Reading the interface between a minibinder and cytochrome c556

The starting design is a helical minibinder of 85 residues that lays its first two helices against a helical face of Shewanella cytochrome c556. Nothing here comes from measurement: the structures and the effects on binding are all predicted.

Target sequence: MRFKMLVLATIASSVLATAQAGEFKKPEDAIHYRQAVFEVLGHNFADIGAMVKGKKPFDKTAVVYRAENIAVLAKLPLEGFIDGTETGHTEARATLWKNKADFESKLSDMQQNTLKLLSAAKSGDESQVKQAFAMTAKSCKACHDVYKKD

Starting binder: SDDEFLNSVFQVLLEVAAAHGLDELETELIDFLEDHGGDRKATFPFAREAFSRLLAVVAENGDDSELARRLRRMYEAFKRVEAQQ

Predicted structure:
């Protein structure tokens, strides 16, 4: 009886450890995380790009699907830019960590544009989708030019 | 800021291109922003050429809409900012 109660107390400690599972174990895991998020984001964004440039038919349902994915994905990369990830197998420039406020401002601009892109997609107005896509693309490029290695 | 101003410029250029059914120019504007959207030195000559093309279309069509007036006002502001570069 008493021996089994001590085992249960040990199990409770294990539950507390899992509450921290959202943190990265190694700096390289954070780098892989943000790169994977940007790859998936890029795929969804490129599909909208094909539709707004006439490479494939404009399909409101497909644009909304992609814009919803993009709006969620755009919120994820920031947590992968922790201290200690300015080096290693990264495409990010080290100057990013010396200019965090500017980087976060550019990332926020991109996030706001992805929300406008989603709103435009839901409207079904192809012209509004083109405009919001263009502004999102501009904000992506503006951040890459400053903080992404060549 | 110059970035906020240039955002307003491209929004007006895209709106006018759409209003006149200029699909190729819309694609050119989108492609430029994807490839060069952070490059101010490339942006001013590109935007000036786009203004020239759109102002010609607006004049040829006799377009005196509020959007056409916004294009003309934006072009006057653009010339002032460009002269400071």
């Amino acid at each position: 009886m008493r021996f089994k109660m001590l085992v249960l107390a040990t199990i409770a400690s294990s539950v507390l450890a899992t509450a921290q599972a959202g943190e990265f174990k190694k700096p390289e895991d954070a780098i892989h995380y943000r790169q994977a998020v940007f790859e998936v984001l890029g795929h969804n964004f490129a599909d909208i790009g094909a539709m707004v440039k006439g490479k494939k038919p404009f399909d409101k349902t497909a644009v909304v699907y992609r814009a919803e994915n993009i709006a969620v994905l755009a919120k994820l990369p920031l947590e992968g830019f922790i201290d200690g990830t300015e080096t290693g197998h990264t495409e990010a420039r080290a100057t990013l960590w010396k200019n965090k406020a500017d980087f976060e401002s550019k990332l926020s601009d991109m996030q706001q544009n992805t929300l406008k892109l989603l709103s435009a997609a839901k409207s079904g107005d192809e012209s509004q989708v083109k405009q919001a896509f263009a502004m999102t693309a501009k904000s992506c490029k503006a951040c890459h030019d400053v903080y992404k290695k060549d | 800021s110059d970035d906020e101003f240039l955002n307003s410029v491209f929004q007006v250029l895209l709106e006018v291109a759409a209003a006149h059914g200029l699909d190729e120019l819309e694609t050119e504007l989108i492609d430029f922003l994807e490839d060069h959207g952070g490059d101010r030195k490339a942006t001013f000559p590109f935007a000036r050429e786009a203004f020239s093309r759109l102002l010609a279309v607006v004049a040829e069509n006799g377009d005196d809409s509020e959007l056409a007036r916004r294009l003309r006002r934006m072009y006057e502001a653009f010339k002032r900012v460009e002269a400071q570069q």

On the binder's first helix, Asn7 lies against target Met135 and hydrogen-bonds to target Lys138, Gln11 also meets Met135, and Leu14 rests on target Gln131. On the second helix, Ile30 covers target Lys130 and Phe133, while Leu33 covers target Ala134 and Lys138. Around them, binder Glu26 forms a salt bridge with target Lys130, and binder Asp31 and Glu34 pair with target Lys53. Each step is made on, and compared with, the best design so far, called the template.

Step 1 puts proline in place of Leu14, the first-helix residue resting on target Gln131. Predicted binding is greatly reduced, and no reliable bound arrangement emerges. Proline lacks the backbone NH that a helix needs for hydrogen bonding, so it probably distorts this helix as well as removing leucine's contact.

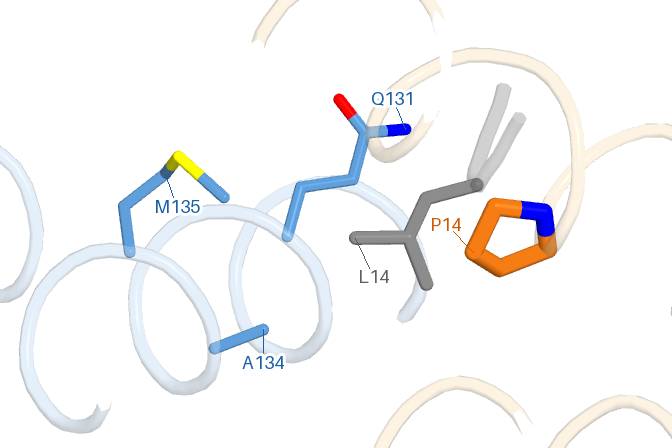
Proline in place of Leu14, with the old side chain gray, the new one orange, and target Gln131, Ala134 and Met135 blue. Here and below, any dashes link polar atoms that lie close in one sampled model; the text counts only contacts that most of the models share.

Step 2 tries methionine in place of Glu34, which pairs with target Lys53 and lies against target Phe133 and Ala137. The modelled interaction gets much weaker. Methionine keeps the nonpolar contacts but cannot form the salt bridge, which suggests that the charge is an important part of this position's contribution.

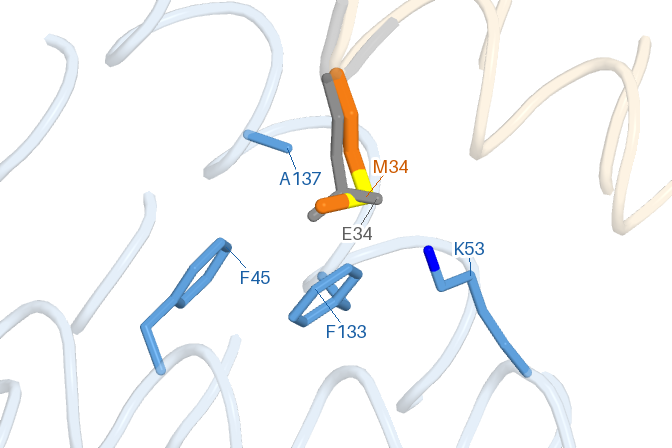
Methionine in place of Glu34, with target Phe45, Lys53, Phe133 and Ala137.

In step 3, valine goes in place of Phe10, a first-helix residue that only grazes target Met135. Predicted binding is essentially unchanged, and the template stays. Valine settles against Met135 and binder Leu14 reaches target Ala134, but binder Ile30 loses target Lys130. These shifts may simply cancel.

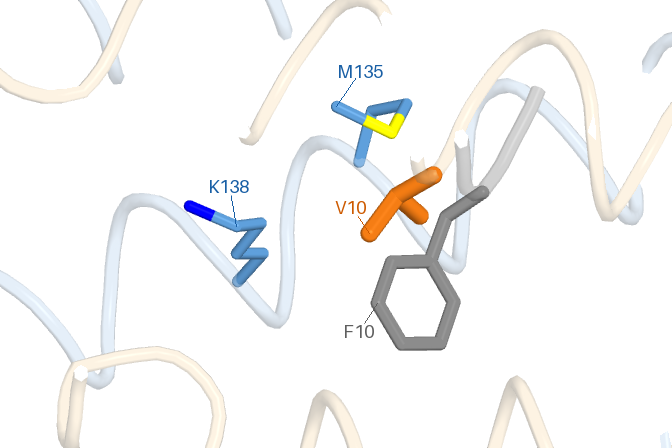
Valine in place of Phe10, with target Met135 and Lys138.

Step 4 combines valine in place of Leu14, beside target Gln131, with lysine in place of Glu26, the partner of target Lys130. This is a far poorer predicted binder, with no dependable placement on the target. Valine is shorter and less suited to helices, and lysine would face another positive charge. Either or both could be responsible.

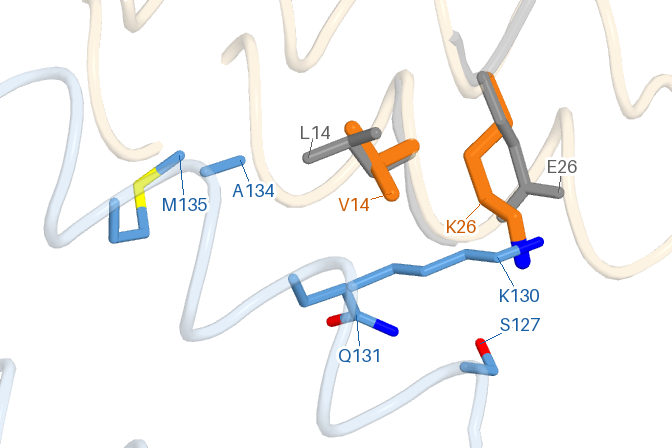
Valine in place of Leu14 and lysine in place of Glu26, overlaid on the template's pose near target Lys130 and Gln131.

Step 5 introduces threonine in place of Ala18 and tyrosine in place of Asp35, edge positions that brush target Ser127 and Lys141 respectively. Predicted binding is reduced. Thr18 stays marginal, and Tyr35 makes a hydrogen bond involving backbone with Lys141. Binder Glu26 now leans on target Lys130, while binder Glu34 loses target Phe133. That loss may contribute, but neither substitution can be singled out.

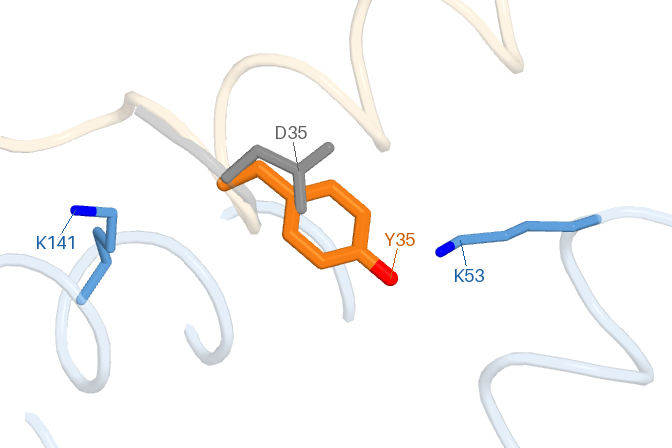
Tyrosine in place of Asp35, with target Lys53 and Lys141.

Step 6 puts phenylalanine in place of Leu14, whose contact is with target Gln131. The modelled interaction gets stronger, and this design becomes the template. The ring spreads across target Lys130, Gln131 and Ala134. Binder Phe10, Glu26 and Ile30 gain close contact with target Met135, Lys130 and Val52 respectively, although binder Gln11 leaves Met135. A broad nonpolar side chain seems to suit this patch, where alanine and the carbon stems of lysine and glutamine offer surface to cover.

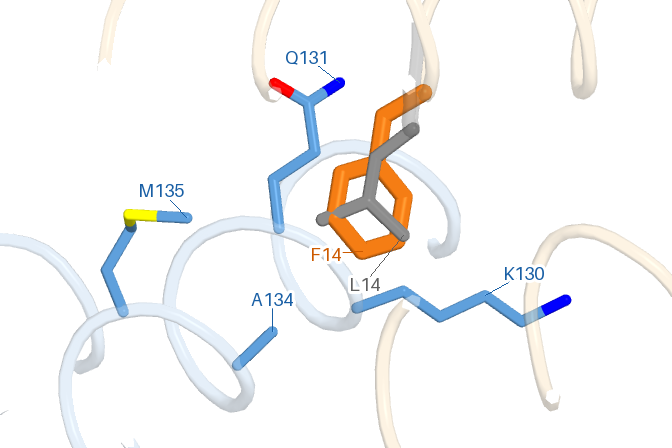
Phenylalanine in place of Leu14, with target Lys130, Gln131, Ala134 and Met135.

Step 7 moves to the loop after the second helix, with aspartate in place of Gly37, which skims target Lys138, Lys141 and Ala142. The substitution is predicted to impair binding severely. The new carboxylate sits near target Asp145, and binder Phe14 loses target Lys130, though binder Glu26 gains a hydrogen bond to target Ser127. Charge repulsion is a plausible cost, as is losing glycine's small size and backbone freedom.

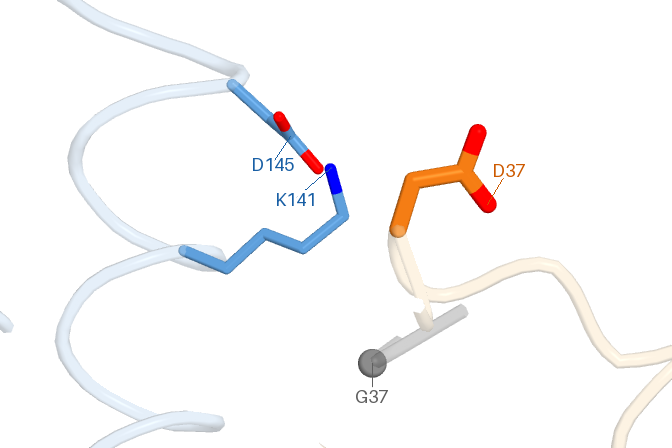
Aspartate in place of Gly37, with the earlier binder overlaid on the new pose near target Lys141 and Asp145.

Step 8 pairs aspartate in place of Glu15, which lightly meets target Gln131, with glutamine in place of Thr43, a third-helix residue with no lasting target contact. Predicted binding is improved, and both substitutions join Phe14 in the template. Asp15 hydrogen-bonds to Gln131, while Gln43 just reaches target Lys138. Binder Phe10 shifts from target Met135 to Lys138, binder Glu26 bonds to target Ser127, and Phe14 loses target Lys130. The shorter acid may be better placed for hydrogen bonding, but its share of the gain cannot be separated from that of Gln43.

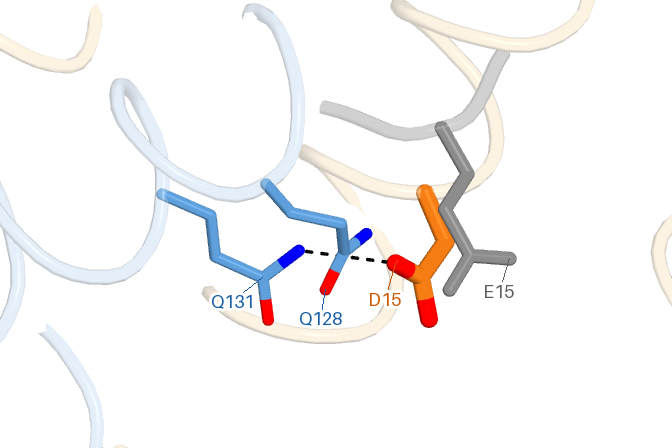
Aspartate in place of Glu15, with target Gln128 and Gln131.

Step 9 brings tryptophan in place of Ile30 and arginine in place of Gly38. The isoleucine nestles among target Val52, Lys53, Lys130 and Phe133, and the loop glycine skirts target Lys138, Lys141, Ala142 and Asp145. Predicted binding falls sharply, leaving no trustworthy complex to inspect. Tryptophan may be too large for its site, or arginine may disturb the loop beside those lysines.

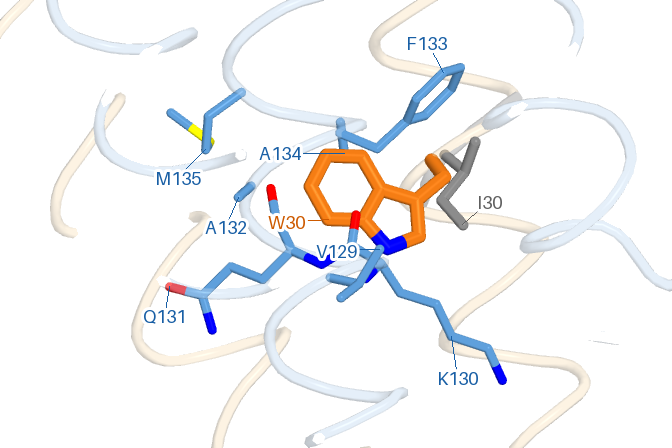
Tryptophan in place of Ile30, overlaid on the template's pose near target Lys130, Phe133 and Ala134.

Step 10 has lysine in place of Asn7, which touches target Met135 and hydrogen-bonds to target Lys138, and tryptophan in place of Leu33, which lies on target Ala134 and Lys138. The result is a much poorer predicted binder whose position is uncertain. Lysine would replace a hydrogen bond with like charges, and tryptophan could crowd the target helix, but their effects are not separated.

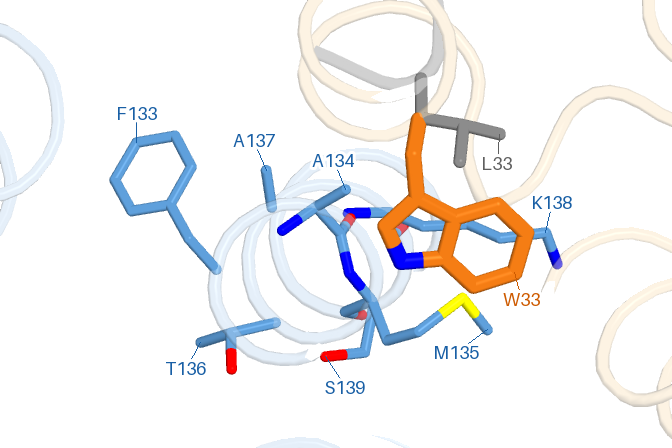
Tryptophan in place of Leu33, overlaid on the template's pose near target Ala134, Ala137 and Lys138.

Step 11 puts tryptophan in place of Glu26, which now holds target Ser127 by a hydrogen bond and target Lys130 by a salt bridge. The modelled interaction gets far weaker, and the binder finds no convincing seat. A bulky neutral ring presumably cannot stand in for the acid between these polar partners.

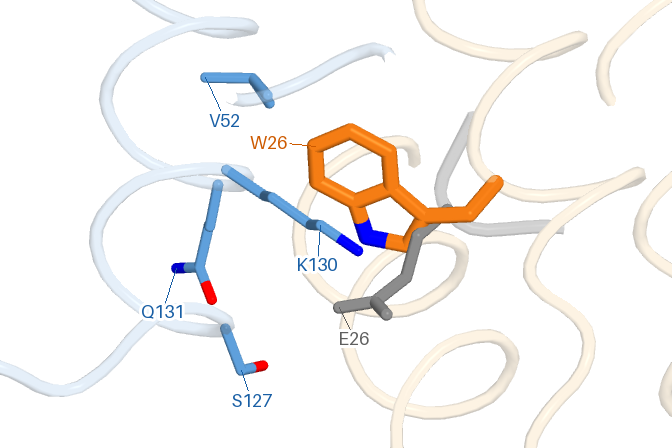
Tryptophan in place of Glu26, with target Val52, Ser127, Lys130 and Gln131.

Step 12 tries serine in place of Gly37, at the fringe of target Lys138, Lys141 and Ala142. Predicted binding is strongly reduced. Serine rests against Lys138, but binder Ile30 loses target Val52 and binder Asp31 loses its salt bridge to target Lys53. Since serine is small and neutral, charge alone cannot explain this position's sensitivity. The loop probably needs glycine to keep the second helix seated.

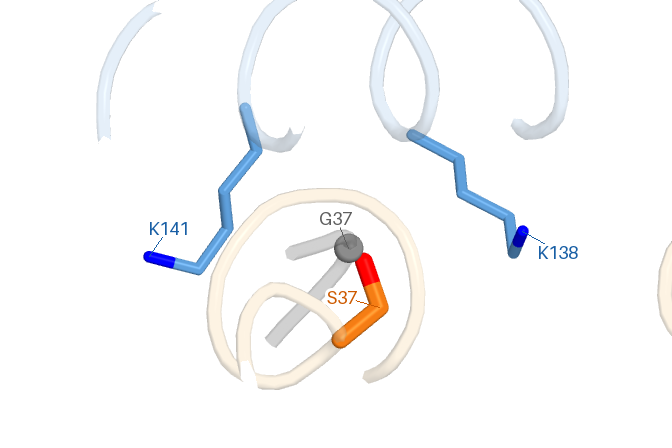
Serine in place of Gly37, with target Lys138 and Lys141.

In step 13, asparagine goes in place of Gln11, which in this template leans on target Gln131. Predicted binding stays about the same, so Gln11 is retained. Asparagine hydrogen-bonds to Gln131 and touches target Met135, while binder Ile30 loses target Val52. Exposed hydrogen bonds may add little because they replace bonds to water.

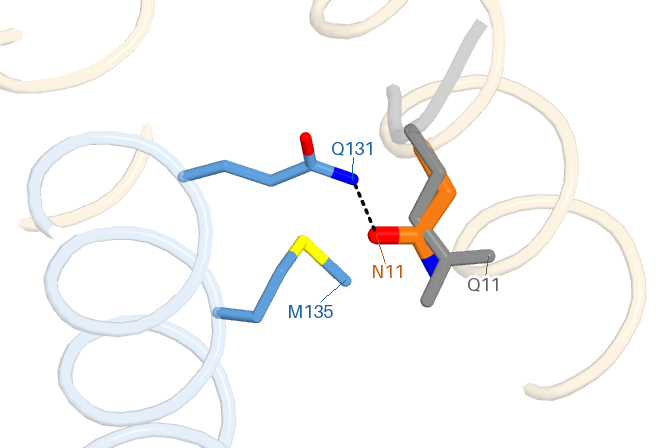
Asparagine in place of Gln11, with target Gln131 and Met135.

Step 14 combines arginine in place of Glu26, the partner of target Ser127 and Lys130, with glutamate in place of Ile30, which sits among target Val52, Lys53, Lys130 and Phe133. Together they are predicted to impair binding greatly. Arg26 only brushes Ser127, and Glu30 lies on target Lys130 and Ala134. Binder Phe14, Asp15 and Asp31 all lose contacts, while binder Asp3 and Asn7 reach target Lys106 and Asp109. The binder appears to shift, plausibly because of the charge reversal, the acid in a nonpolar site, or both.

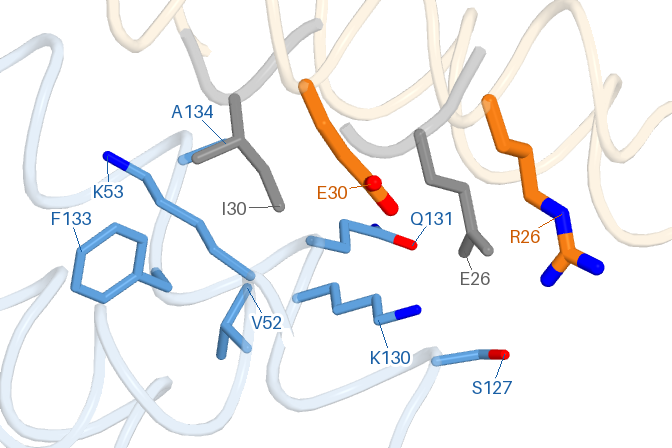
Arginine in place of Glu26 and glutamate in place of Ile30, with target Val52, Lys53, Ser127, Lys130 and Phe133.

Step 15 places aspartate in place of Leu33, over target Ala134 and Lys138. The modelled interaction weakens greatly. Aspartate touches the same residues without forming a salt bridge, while binder Phe10 loses Lys138 and binder Glu26 loses its bond to target Ser127. This site probably presents the lysine's carbon stem, where burying a charge would be costly.

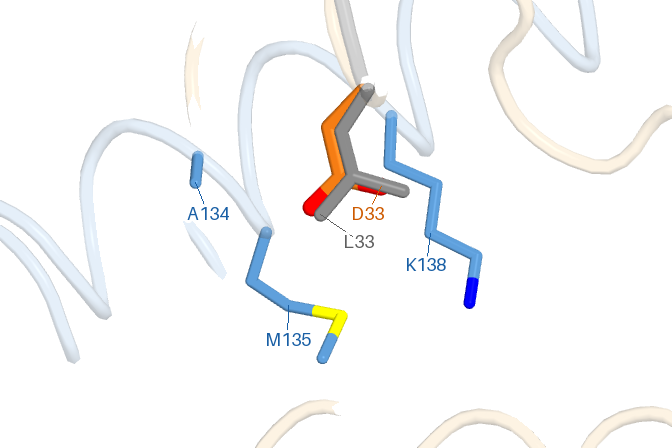
Aspartate in place of Leu33, with target Ala134, Met135 and Lys138.

Step 16 sets tryptophan in place of Gly37, where the loop passes target Lys138, Lys141 and Ala142. It makes a far poorer predicted binder, with no well-defined bound position. As with aspartate and serine, the likely problem is that this loop tolerates a side chain poorly.

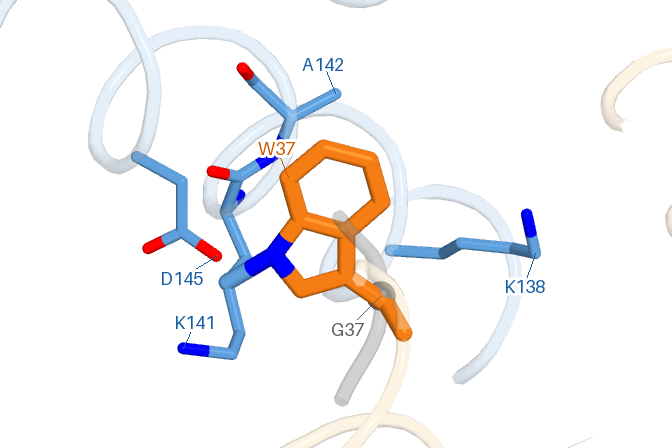
Tryptophan in place of Gly37, with target Lys138, Lys141, Ala142 and Asp145.

Step 17 couples threonine in place of Ala18, just within reach of target Ser127, with phenylalanine in place of Gly37, near target Lys138, Lys141 and Ala142. Predicted binding drops steeply, and the complex cannot be modelled with confidence. The other Gly37 variants suggest that losing glycine would be enough, although threonine may contribute.

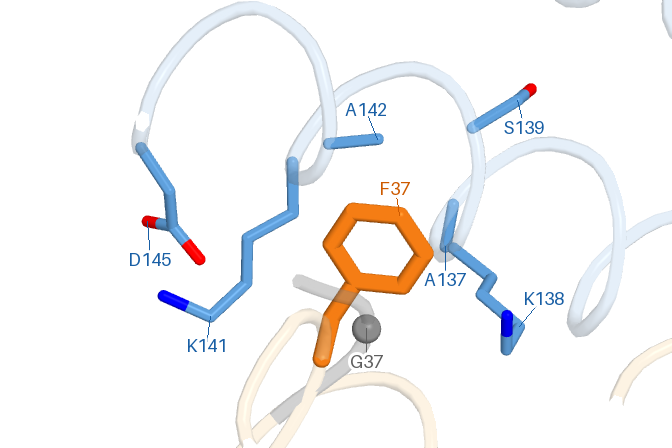
Phenylalanine in place of Gly37, overlaid on the template's pose near target Lys138, Lys141, Ala142 and Asp145.

Step 18 puts tyrosine in place of Ala18 and glutamate in place of Asp35, which make glancing contact with target Ser127 and Lys141 respectively. The modelled interaction gets weaker. Tyr18 lies against Ser127, and Glu35 remains peripheral. Binder Glu26 loses its bond to Ser127 and its snug fit against target Lys130, and binder Ile30 leaves target Val52. The ring may displace Glu26, though neither substitution is tested alone.

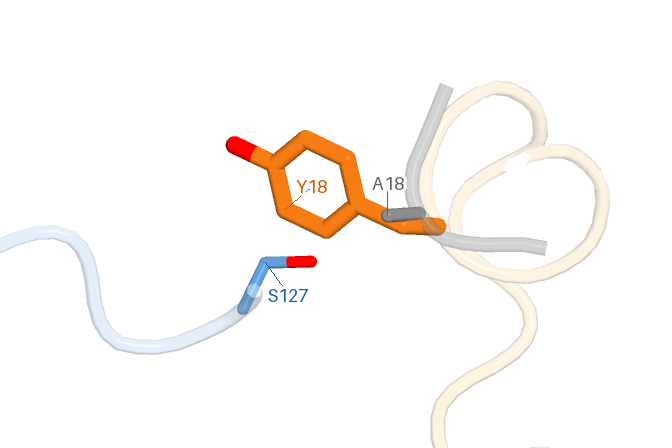
Tyrosine in place of Ala18, with target Ser127.

The best design overall is the template from step 8, carrying Phe14, Asp15 and Gln43. It is a far better predicted binder than the starting design, and its interface is modelled with confidence.

Final binder: SDDEFLNSVFQVLFDVAAAHGLDELETELIDFLEDHGGDRKAQFPFAREAFSRLLAVVAENGDDSELARRLRRMYEAFKRVEAQQ

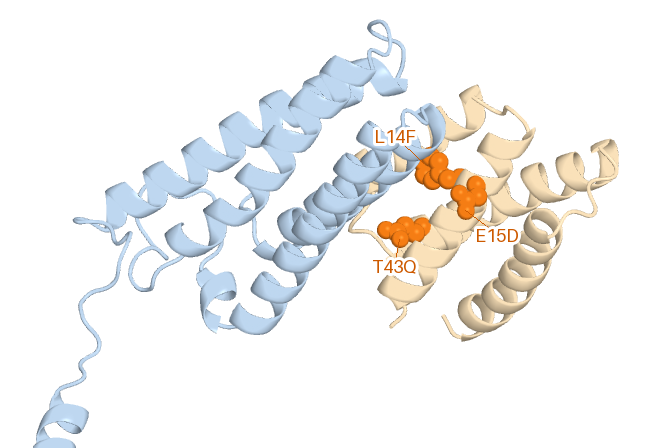
The final complex, with the target pale blue, the binder pale orange, and side chains that differ from the start as orange spheres.

For this target, the predictions favor a nonpolar center bordered by acids. On the binder, that means an aromatic ring at position 14 over target Gln131 and Ala134, and medium-sized aliphatic side chains at 30 and 33. Glu26 pairs with target Lys130, and Asp31 and Glu34 with target Lys53. Binder Asn7 and Asp15 supply hydrogen bonds to target Lys138 and Gln131, with Asp15 supported only in combination with Gln43.

The predictions also favor keeping glycine at binder position 37, while valine at 10 and asparagine at 11 are tolerated without gain. They argue against proline at 14, removing the acids at 26 or 34, and putting an acid at 33. Tryptophan at 30 or 33 and larger side chains at 18 and 35 also look unpromising, although that evidence comes only from paired substitutions.